Engineer: The target is the terminase small subunit from Caudoviricetes: MSMTRRQKREAQQQRADMQAVLGTPEGRRVIAWVLDRCGLLAPNLRADPIHEGRRAVGLDIVSAMEAIDPLILPRILAEEITRKQRDASEQPEELSDED

The starting nanobody, numbered sequentially rather than by an antibody scheme, is: QVQLQESGGGLVQAGGSLRLSCAASGTGFTILSRGWYRQAPGKERELVAGITSSGSTGYADSVKGRFTISRDNAKNTVYLQMNSLKPEDTAVYYCAVVVRLRGRASYLELYWGQGTQVTVSS

Backbone model:
């Protein structure tokens, strides 16, 4: 089965839209939220088909992002680690980046 | 689990070159991407360069044109060639890999090497 000209144009638009999302901190935080809901950002033991399906969708998103920006996956993961460390320490102080 | 071995750091004069290497070893995972971060004193760790499993590469604007990332898949090793070094490049450079565990309940993890110091004197 070959892709139609319309299917190729749609793929190009999806790529451009993803590039725009990945270029902003807000967009990356939304993506991180989605990947977390897909079960990709923390260990879990749920192996039932619903959770396996969520992880599969998340991995498809990762593949699409990496095709656009090879730096994106480690950037999102590192930003999430920093944010979680800041949130865990917020009650005593706000300067988590000096730890 | 993933084990990372970095090498190639050191002291170099401005305008000089260094080549960093990072070998990954271990079992039970697939490497999705490899890259280099750096951290200067008092600053956040920043992403410098990355290469995906398909071989696509990316660079931070501050090093584009001066640094080149490459890989040898047979040795599970990634390299960072650093040319035209500046004092601003002084930092600890960390190899980083993003992995996926094998099996159906996979999740993503970012692993760091121990770091190698790069010092660029003026």
């Amino acid at each position: 089965m070959s892709m139609t000209r319309r299917q190729k144009r749609e793929a190009q638009q999806q790529r451009a839209d993803m590039q725009a999302v990945l270029g902003t901190p807000e967009g990356r935080r939304v993506i991180a939220w989605v990947l977390d809901r897909c079960g990709l950002l923390a260990p879990n033991l749920r192996a039932d088909p619903i959770h396996e399906g969520r992880r599969a969708v998340g991995l498809d998103i990762v593949s699409a992002m990496e095709a656009i920006d090879p730096l994106i996956l480690p950037r999102i993961l590192a930003e999430e680690i920093t944010r979680k460390q800041r949130d865990a320490s917020e009650q005593p102080e706000e300067l988590s980046d000096e730890d | 689990q993933v084990q990372l071995q970095e090498s190639g750091g050191g002291l170099v004069q401005a305008g000089g070159s260094l080549r960093l290497s990072c070998a990954a070893s271990g079992t039970g995972f697939t490497i999705l991407s490899r890259g280099w971060y750096r951290q200067a004193p008092g600053k956040e760790r920043e992403l410098v360069a990355g290469i995906t499993s398909s071989g696509s590469t990316g660079y931070a604007d501050s090093v584009k044109g001066r640094f080149t990332i490459s890989r040898d898949n047979a040795k599970n090793t990634v390299y960072l060639q650093m040319n035209s070094l500046k004092p601003e490049d002084t930092a600890v450079y960390y190899c980083a890999v993003v992995v996926r565990l094998r099996g159906r309940a996979s999740y993503l993890e970012l692993y760091w090497g121990q770091g190698t110091q790069v010092t660029v004197s003026s």

All structures and binding effects here are computational predictions, not experimental measurements.

What is the predicted effect on binding of methionine in place of the binder's Leu110, in CDR3?

Analyst: None. Leucine rests against the target's Leu77, Ala78 and Ile81, and methionine keeps these and adds Pro74. Either hydrophobic side chain seems to suit this helical patch, so leucine stays.

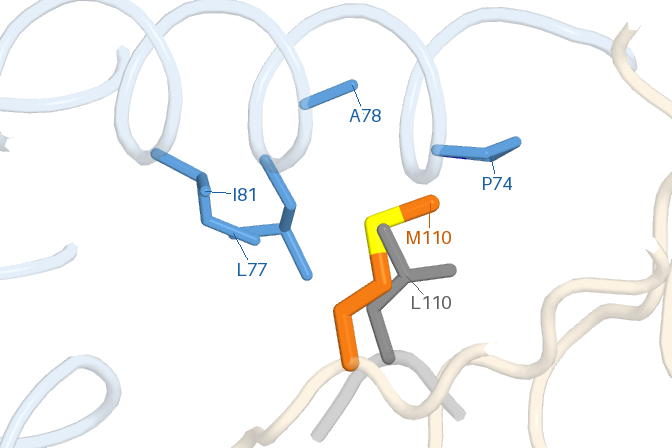
Methionine in place of Leu110 near target Pro74, Leu77, Ala78 and Ile81, with the old side chain gray, the new one orange and the target's residues blue. These views use one predicted model apiece and draw its polar contacts as dashes; the text counts only contacts that most of the models share.

Engineer: Which way does predicted binding move with isoleucine in place of Ser33, in CDR1?

Analyst: Downward. Serine only grazes the target's Glu66 and Pro74, and the isoleucine variant has no reliable pose. A larger, wholly nonpolar group may sit poorly beside the glutamate. Serine stays.

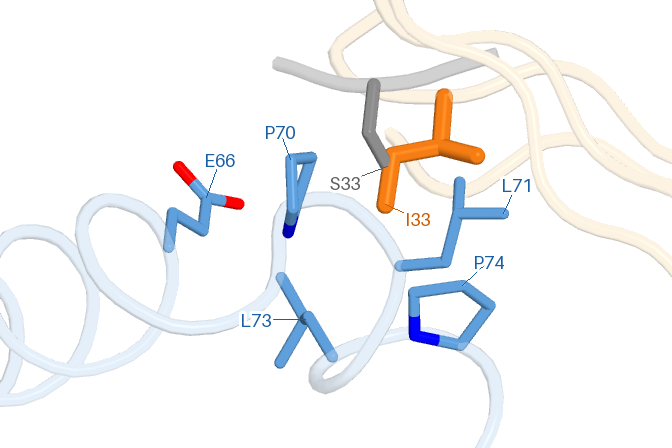
Isoleucine in place of Ser33, with target Glu66, Pro70, Leu73 and Pro74.

Engineer: Is the variant with valine in place of Gly58, in CDR2, predicted to bind better?

Analyst: No, predicted worse, so glycine remains. It lies just within reach of the target's Pro70 and Leu71, and with valine the binder's placement becomes uncertain. There may be little room for a side chain.

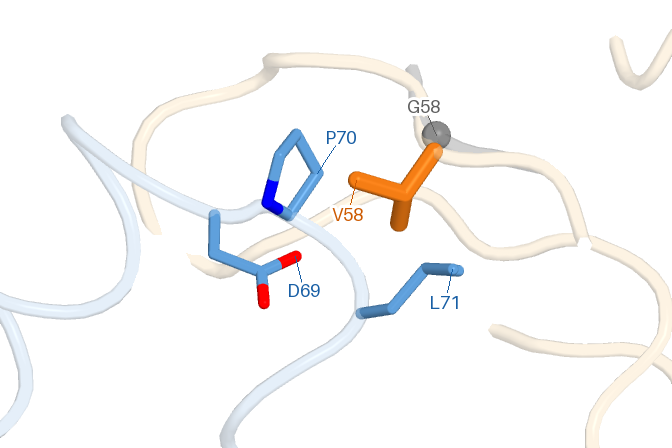
Valine in place of Gly58, laid onto the earlier pose, with target Asp69, Pro70 and Leu71.

Engineer: How would you sum up glycine in place of Leu108, in CDR3?

Analyst: A large predicted decline, so leucine stays. It lies against the target's Leu40 and Leu73 and forms a backbone-to-backbone hydrogen bond with Leu40. Glycine yields no dependable pose, plausibly because it removes the hydrophobic contact and loosens the backbone making that bond.

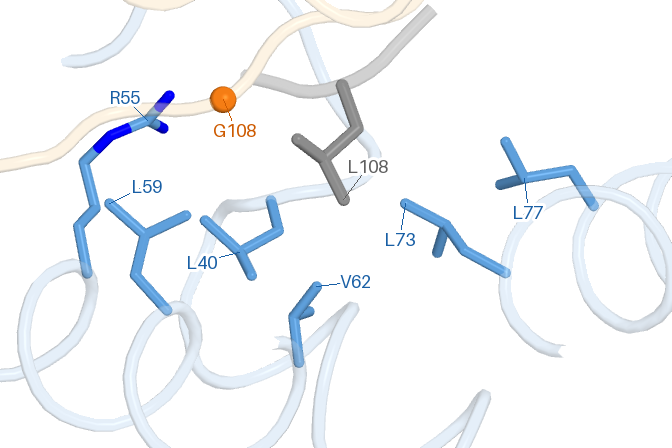
Glycine in place of Leu108, with target residues including Leu40 and Leu73.

Engineer: Where does binding go with leucine in place of Gly50, in CDR2?

Analyst: Downward, by prediction. Glycine just brushes the target's Leu71, and the leucine variant cannot be placed with confidence. Crowding is a possible cause, even with a hydrophobic neighbor. The working design keeps glycine.

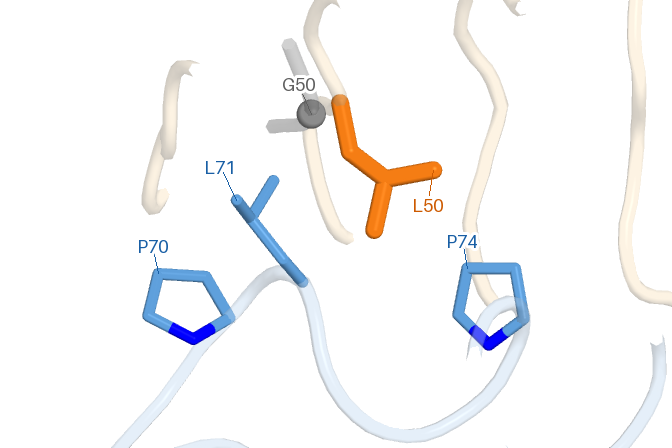
Leucine in place of Gly50, with target Pro70, Leu71 and Pro74.

Engineer: Does leucine in place of Ala105, in CDR3, make a better binder?

Analyst: No, predicted comparable. Alanine has only a faint contact with the target's Arg55, while leucine settles against the loop residues Pro43, Asn44 and Leu45. Touching more of the target brings no evident gain here, and alanine stays.

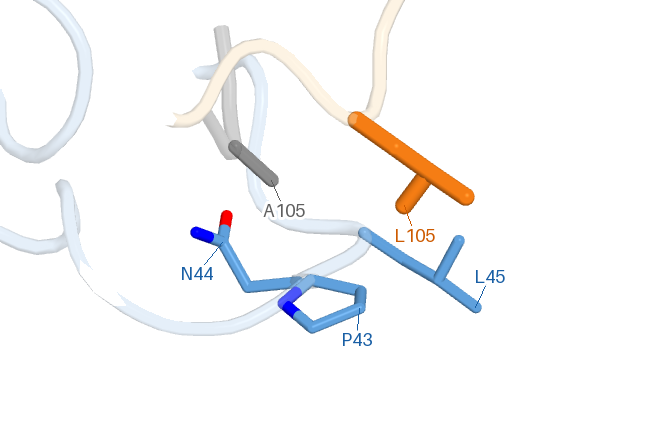
Leucine in place of Ala105, the old binder laid onto the new pose, with target Pro43, Asn44 and Leu45.

Engineer: What is the binding consequence of isoleucine in place of Thr57, in CDR2?

Analyst: None is predicted. Both side chains merely skim the target's Pro70, so extra hydrophobicity probably has little to work on. The binder's framework Leu47 also loses its contact with target Arg75, at no apparent cost. Threonine stays.

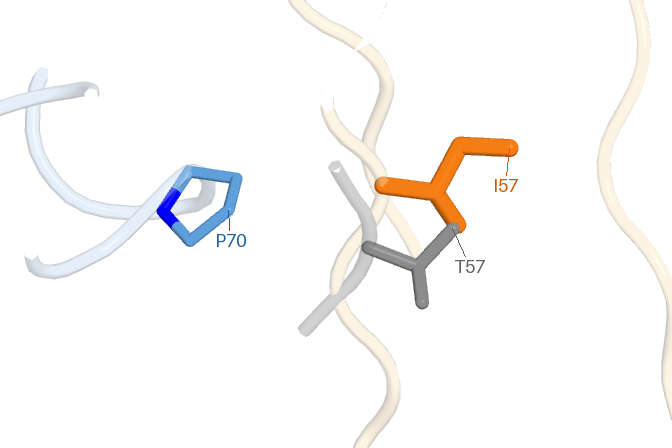
Isoleucine in place of Thr57, with target Pro70.

Engineer: Which direction does binding take with phenylalanine in place of Leu108?

Analyst: Nowhere; the prediction stays flat. Phenylalanine keeps the backbone hydrogen bond and the contacts with target Leu40 and Leu73, and also reaches Leu59, Val62 and Leu77. Taken with the glycine result, this suggests the site needs a substantial hydrophobic group, and leucine already suffices. It is retained.

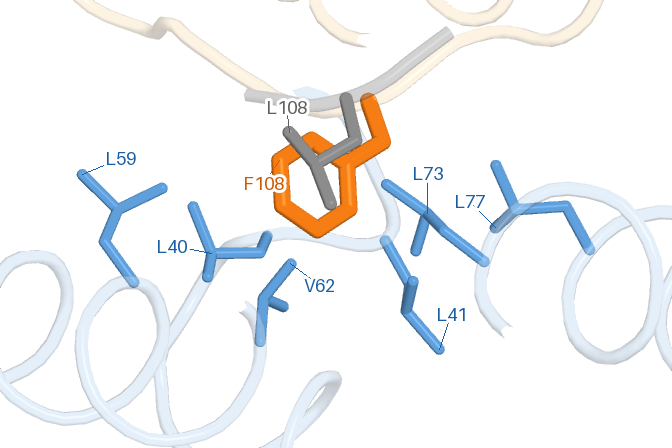
Phenylalanine in place of Leu108, with target Leu40, Leu59, Val62, Leu73 and Leu77.

Engineer: Is the variant with glutamine in place of Leu101, in CDR3, the better binder?

Analyst: Yes, predicted better, and it becomes the working design. Neither residue makes steady contact with the target, so contacts don't explain the gain. A polar side chain might suit a solvent-facing loop position, but that is conjecture.

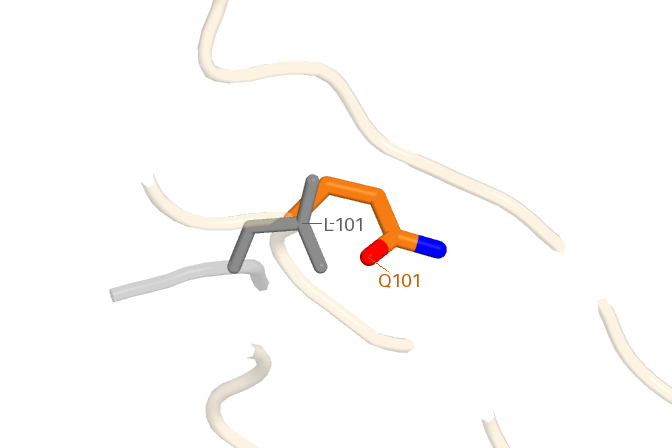
Glutamine in place of Leu101, with no target residue close enough to draw.

Engineer: What is the verdict on arginine in place of Gly58?

Analyst: A steep predicted decline. Where glycine hardly met the target, arginine forms a salt bridge with Asp69 and presses on Leu71. But the binder's Leu32, Leu47 and Ala105 lose their contacts with target Leu73, Arg75 and Leu45, respectively. As with valine, added bulk probably disturbs how the binder sits, and the salt bridge doesn't compensate. Glycine stays.

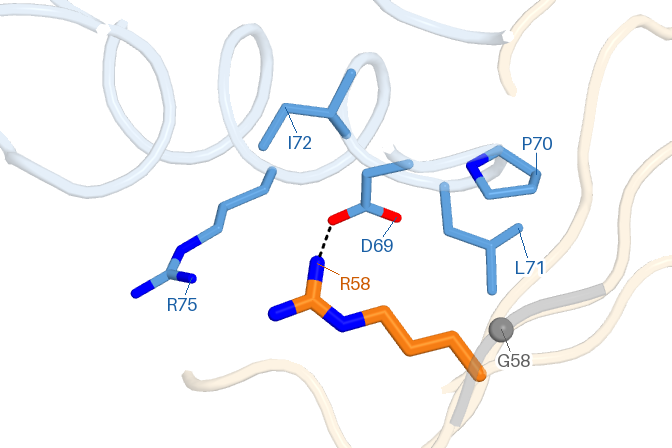
Arginine in place of Gly58, with target residues including Asp69, Leu71 and Arg75.

Engineer: How does binding shift with leucine in place of Glu109, in CDR3?

Analyst: Downward in the prediction, so glutamate stays. Both residues make only glancing contact with the target's Leu77, which leaves the drop unexplained. A charged group may simply be better suited to a spot where little gets buried.

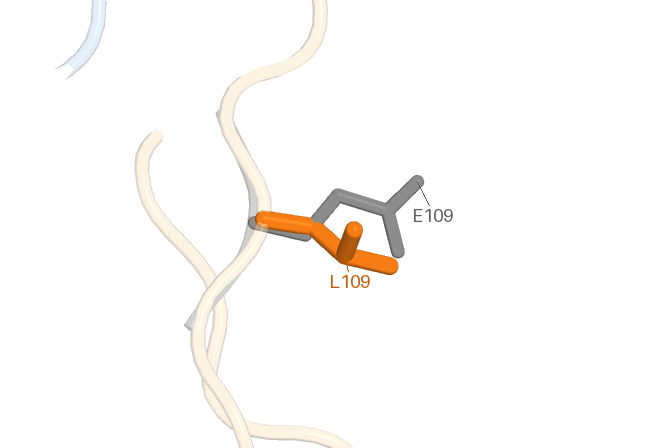
Leucine in place of Glu109, with no target residue close enough to draw.

Engineer: Is glycine in place of Ser56, in CDR2, predicted to bind better?

Analyst: No, about the same. Serine leans on the target's Pro70, and glycine all but gives up that contact, which therefore seems to contribute little. Serine is kept.

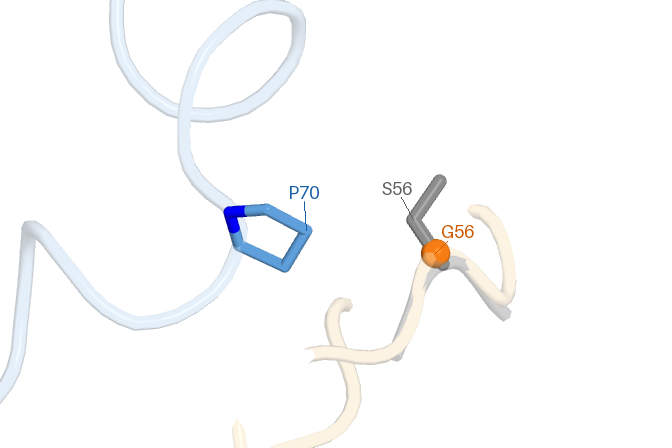
Glycine in place of Ser56, with target Pro70.

Engineer: What is the expected effect of serine in place of Ala105?

Analyst: None. In the current working design, alanine rests on the target's Leu45. Serine instead contacts Asn44 and hydrogen bonds to its backbone. With leucine also neutral, the position appears tolerant of both polar and nonpolar groups. Alanine remains.

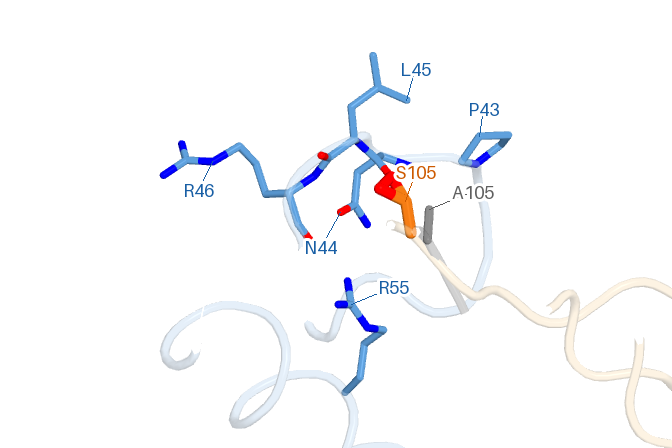
Serine in place of Ala105, with target residues including Asn44 and Leu45.

Engineer: Which way does binding go with serine in place of Thr57?

Analyst: It is predicted to hold level. Serine skims the target's Pro70 just as threonine and isoleucine do, suggesting this side chain matters little at the interface. Threonine stays.

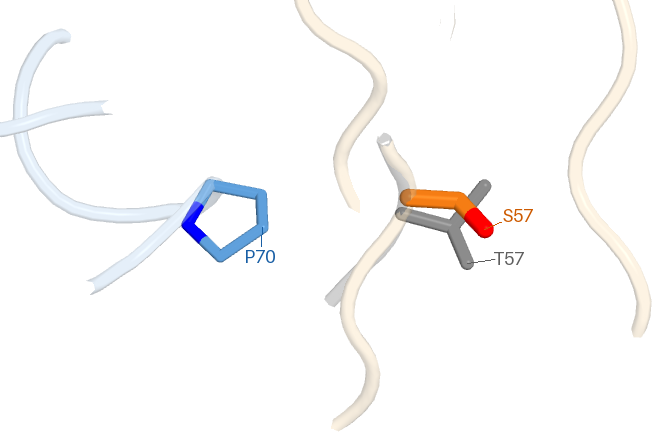
Serine in place of Thr57, with target Pro70.

Engineer: Does threonine in place of Ser33 give the better binder?

Analyst: Yes, predicted better, and it joins Gln101 in the working design. Serine's marginal contacts become a hydrogen bond to the target's Glu66 and firm contact with Pro74, although the binder's Ala105 lets go of target Leu45. Threonine likely suits this mixed surface by offering a hydroxyl to the glutamate and a methyl to the proline. Isoleucine, similarly branched but larger, has no hydroxyl to offer.

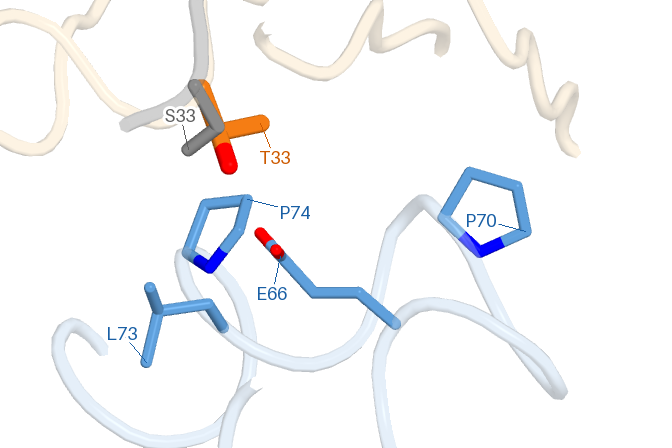
Threonine in place of Ser33, with target Glu66, Pro70, Leu73 and Pro74.

Engineer: With Thr33 present, what is the consequence of glycine in place of Ser56?

Analyst: None, by prediction. The contact with the target's Pro70 again fades to a light touch without apparent penalty, so the serine side chain looks dispensable in both backgrounds. The working design is unchanged.

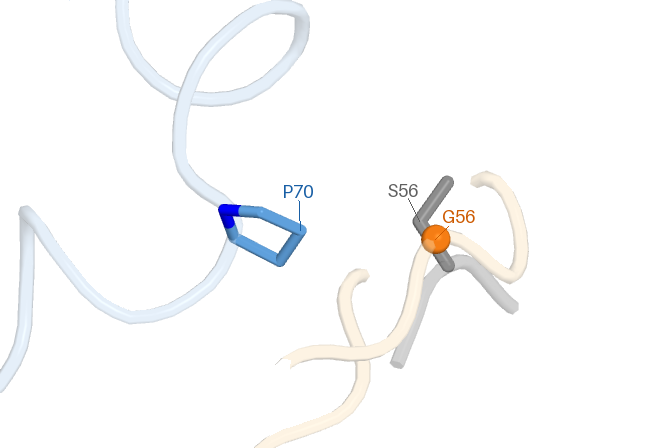
Glycine in place of Ser56 in the Thr33 design, with target Pro70.

Engineer: Which direction does binding move with leucine in place of Arg100, in CDR3?

Analyst: Upward, as predicted, so the substitution is carried forward. Both side chains lie against the target's Leu59, and leucine plausibly matches that nonpolar partner without bringing a charge alongside it. The binder's Arg104 also gains contact with target Leu45, so a shift in the loop may contribute.

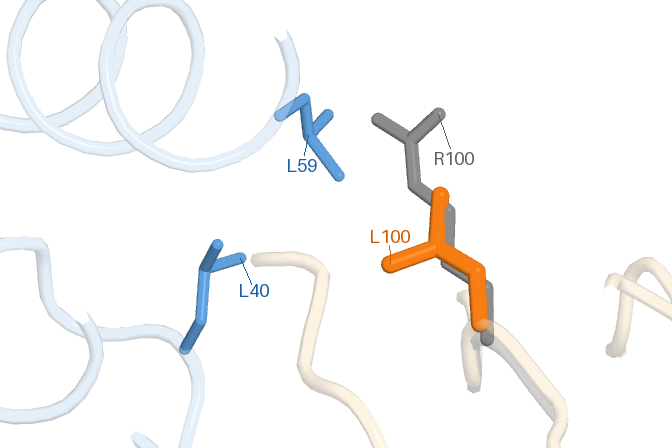
Leucine in place of Arg100, with target Leu40 and Leu59.

Engineer: Which design comes out best overall?

Analyst: The one combining Thr33, Leu100 and Gln101. It is predicted to bind far better than the starting nanobody, though its modelled interface is only moderately confident. Its sequence is: QVQLQESGGGLVQAGGSLRLSCAASGTGFTILTRGWYRQAPGKERELVAGITSSGSTGYADSVKGRFTISRDNAKNTVYLQMNSLKPEDTAVYYCAVVVLQRGRASYLELYWGQGTQVTVSS

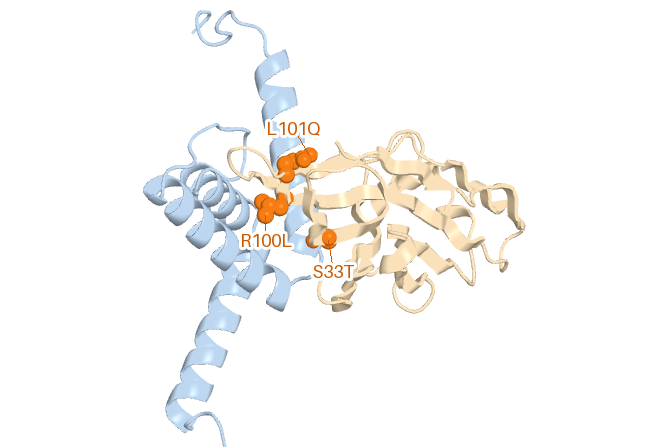
The final complex, with the target pale blue, the binder pale orange and the side chains that differ from the start as orange spheres.

Engineer: What does this target want from a binder?

Analyst: The predictions favor hydrophobic coverage with a few well-placed hydrogen bonds. In CDR3, position 108 needs a sizeable nonpolar side chain, leucine or phenylalanine, with its backbone bonded to target Leu40. Leucine is favored at 100 against target Leu59, and leucine or methionine serves at 110 against Leu77, Ala78 and Ile81. In CDR1, position 33 favors threonine, which meets both Glu66 and Pro74 on the target.

Several unvaried binder residues also carry the modelled interface. Leu32, Leu47 and Val98 cover the target's stretch from Leu71 to Leu77, and Thr52 meets its Glu66 and Pro70. The binder's Tyr107 lies on the target's Leu40, Ala42 and Pro43, while Tyr37 and Arg104 hydrogen bond to the backbones of target Pro74 and Leu45, respectively.

On the binder, the predictions favor keeping glycine at 50 and 58, and polar residues over leucine at 101 and 109, while 56, 57 and 105 tolerate the changes tried. They argue against isoleucine at 33, glycine at 108, and adding bulk for a new contact at the expense of existing ones.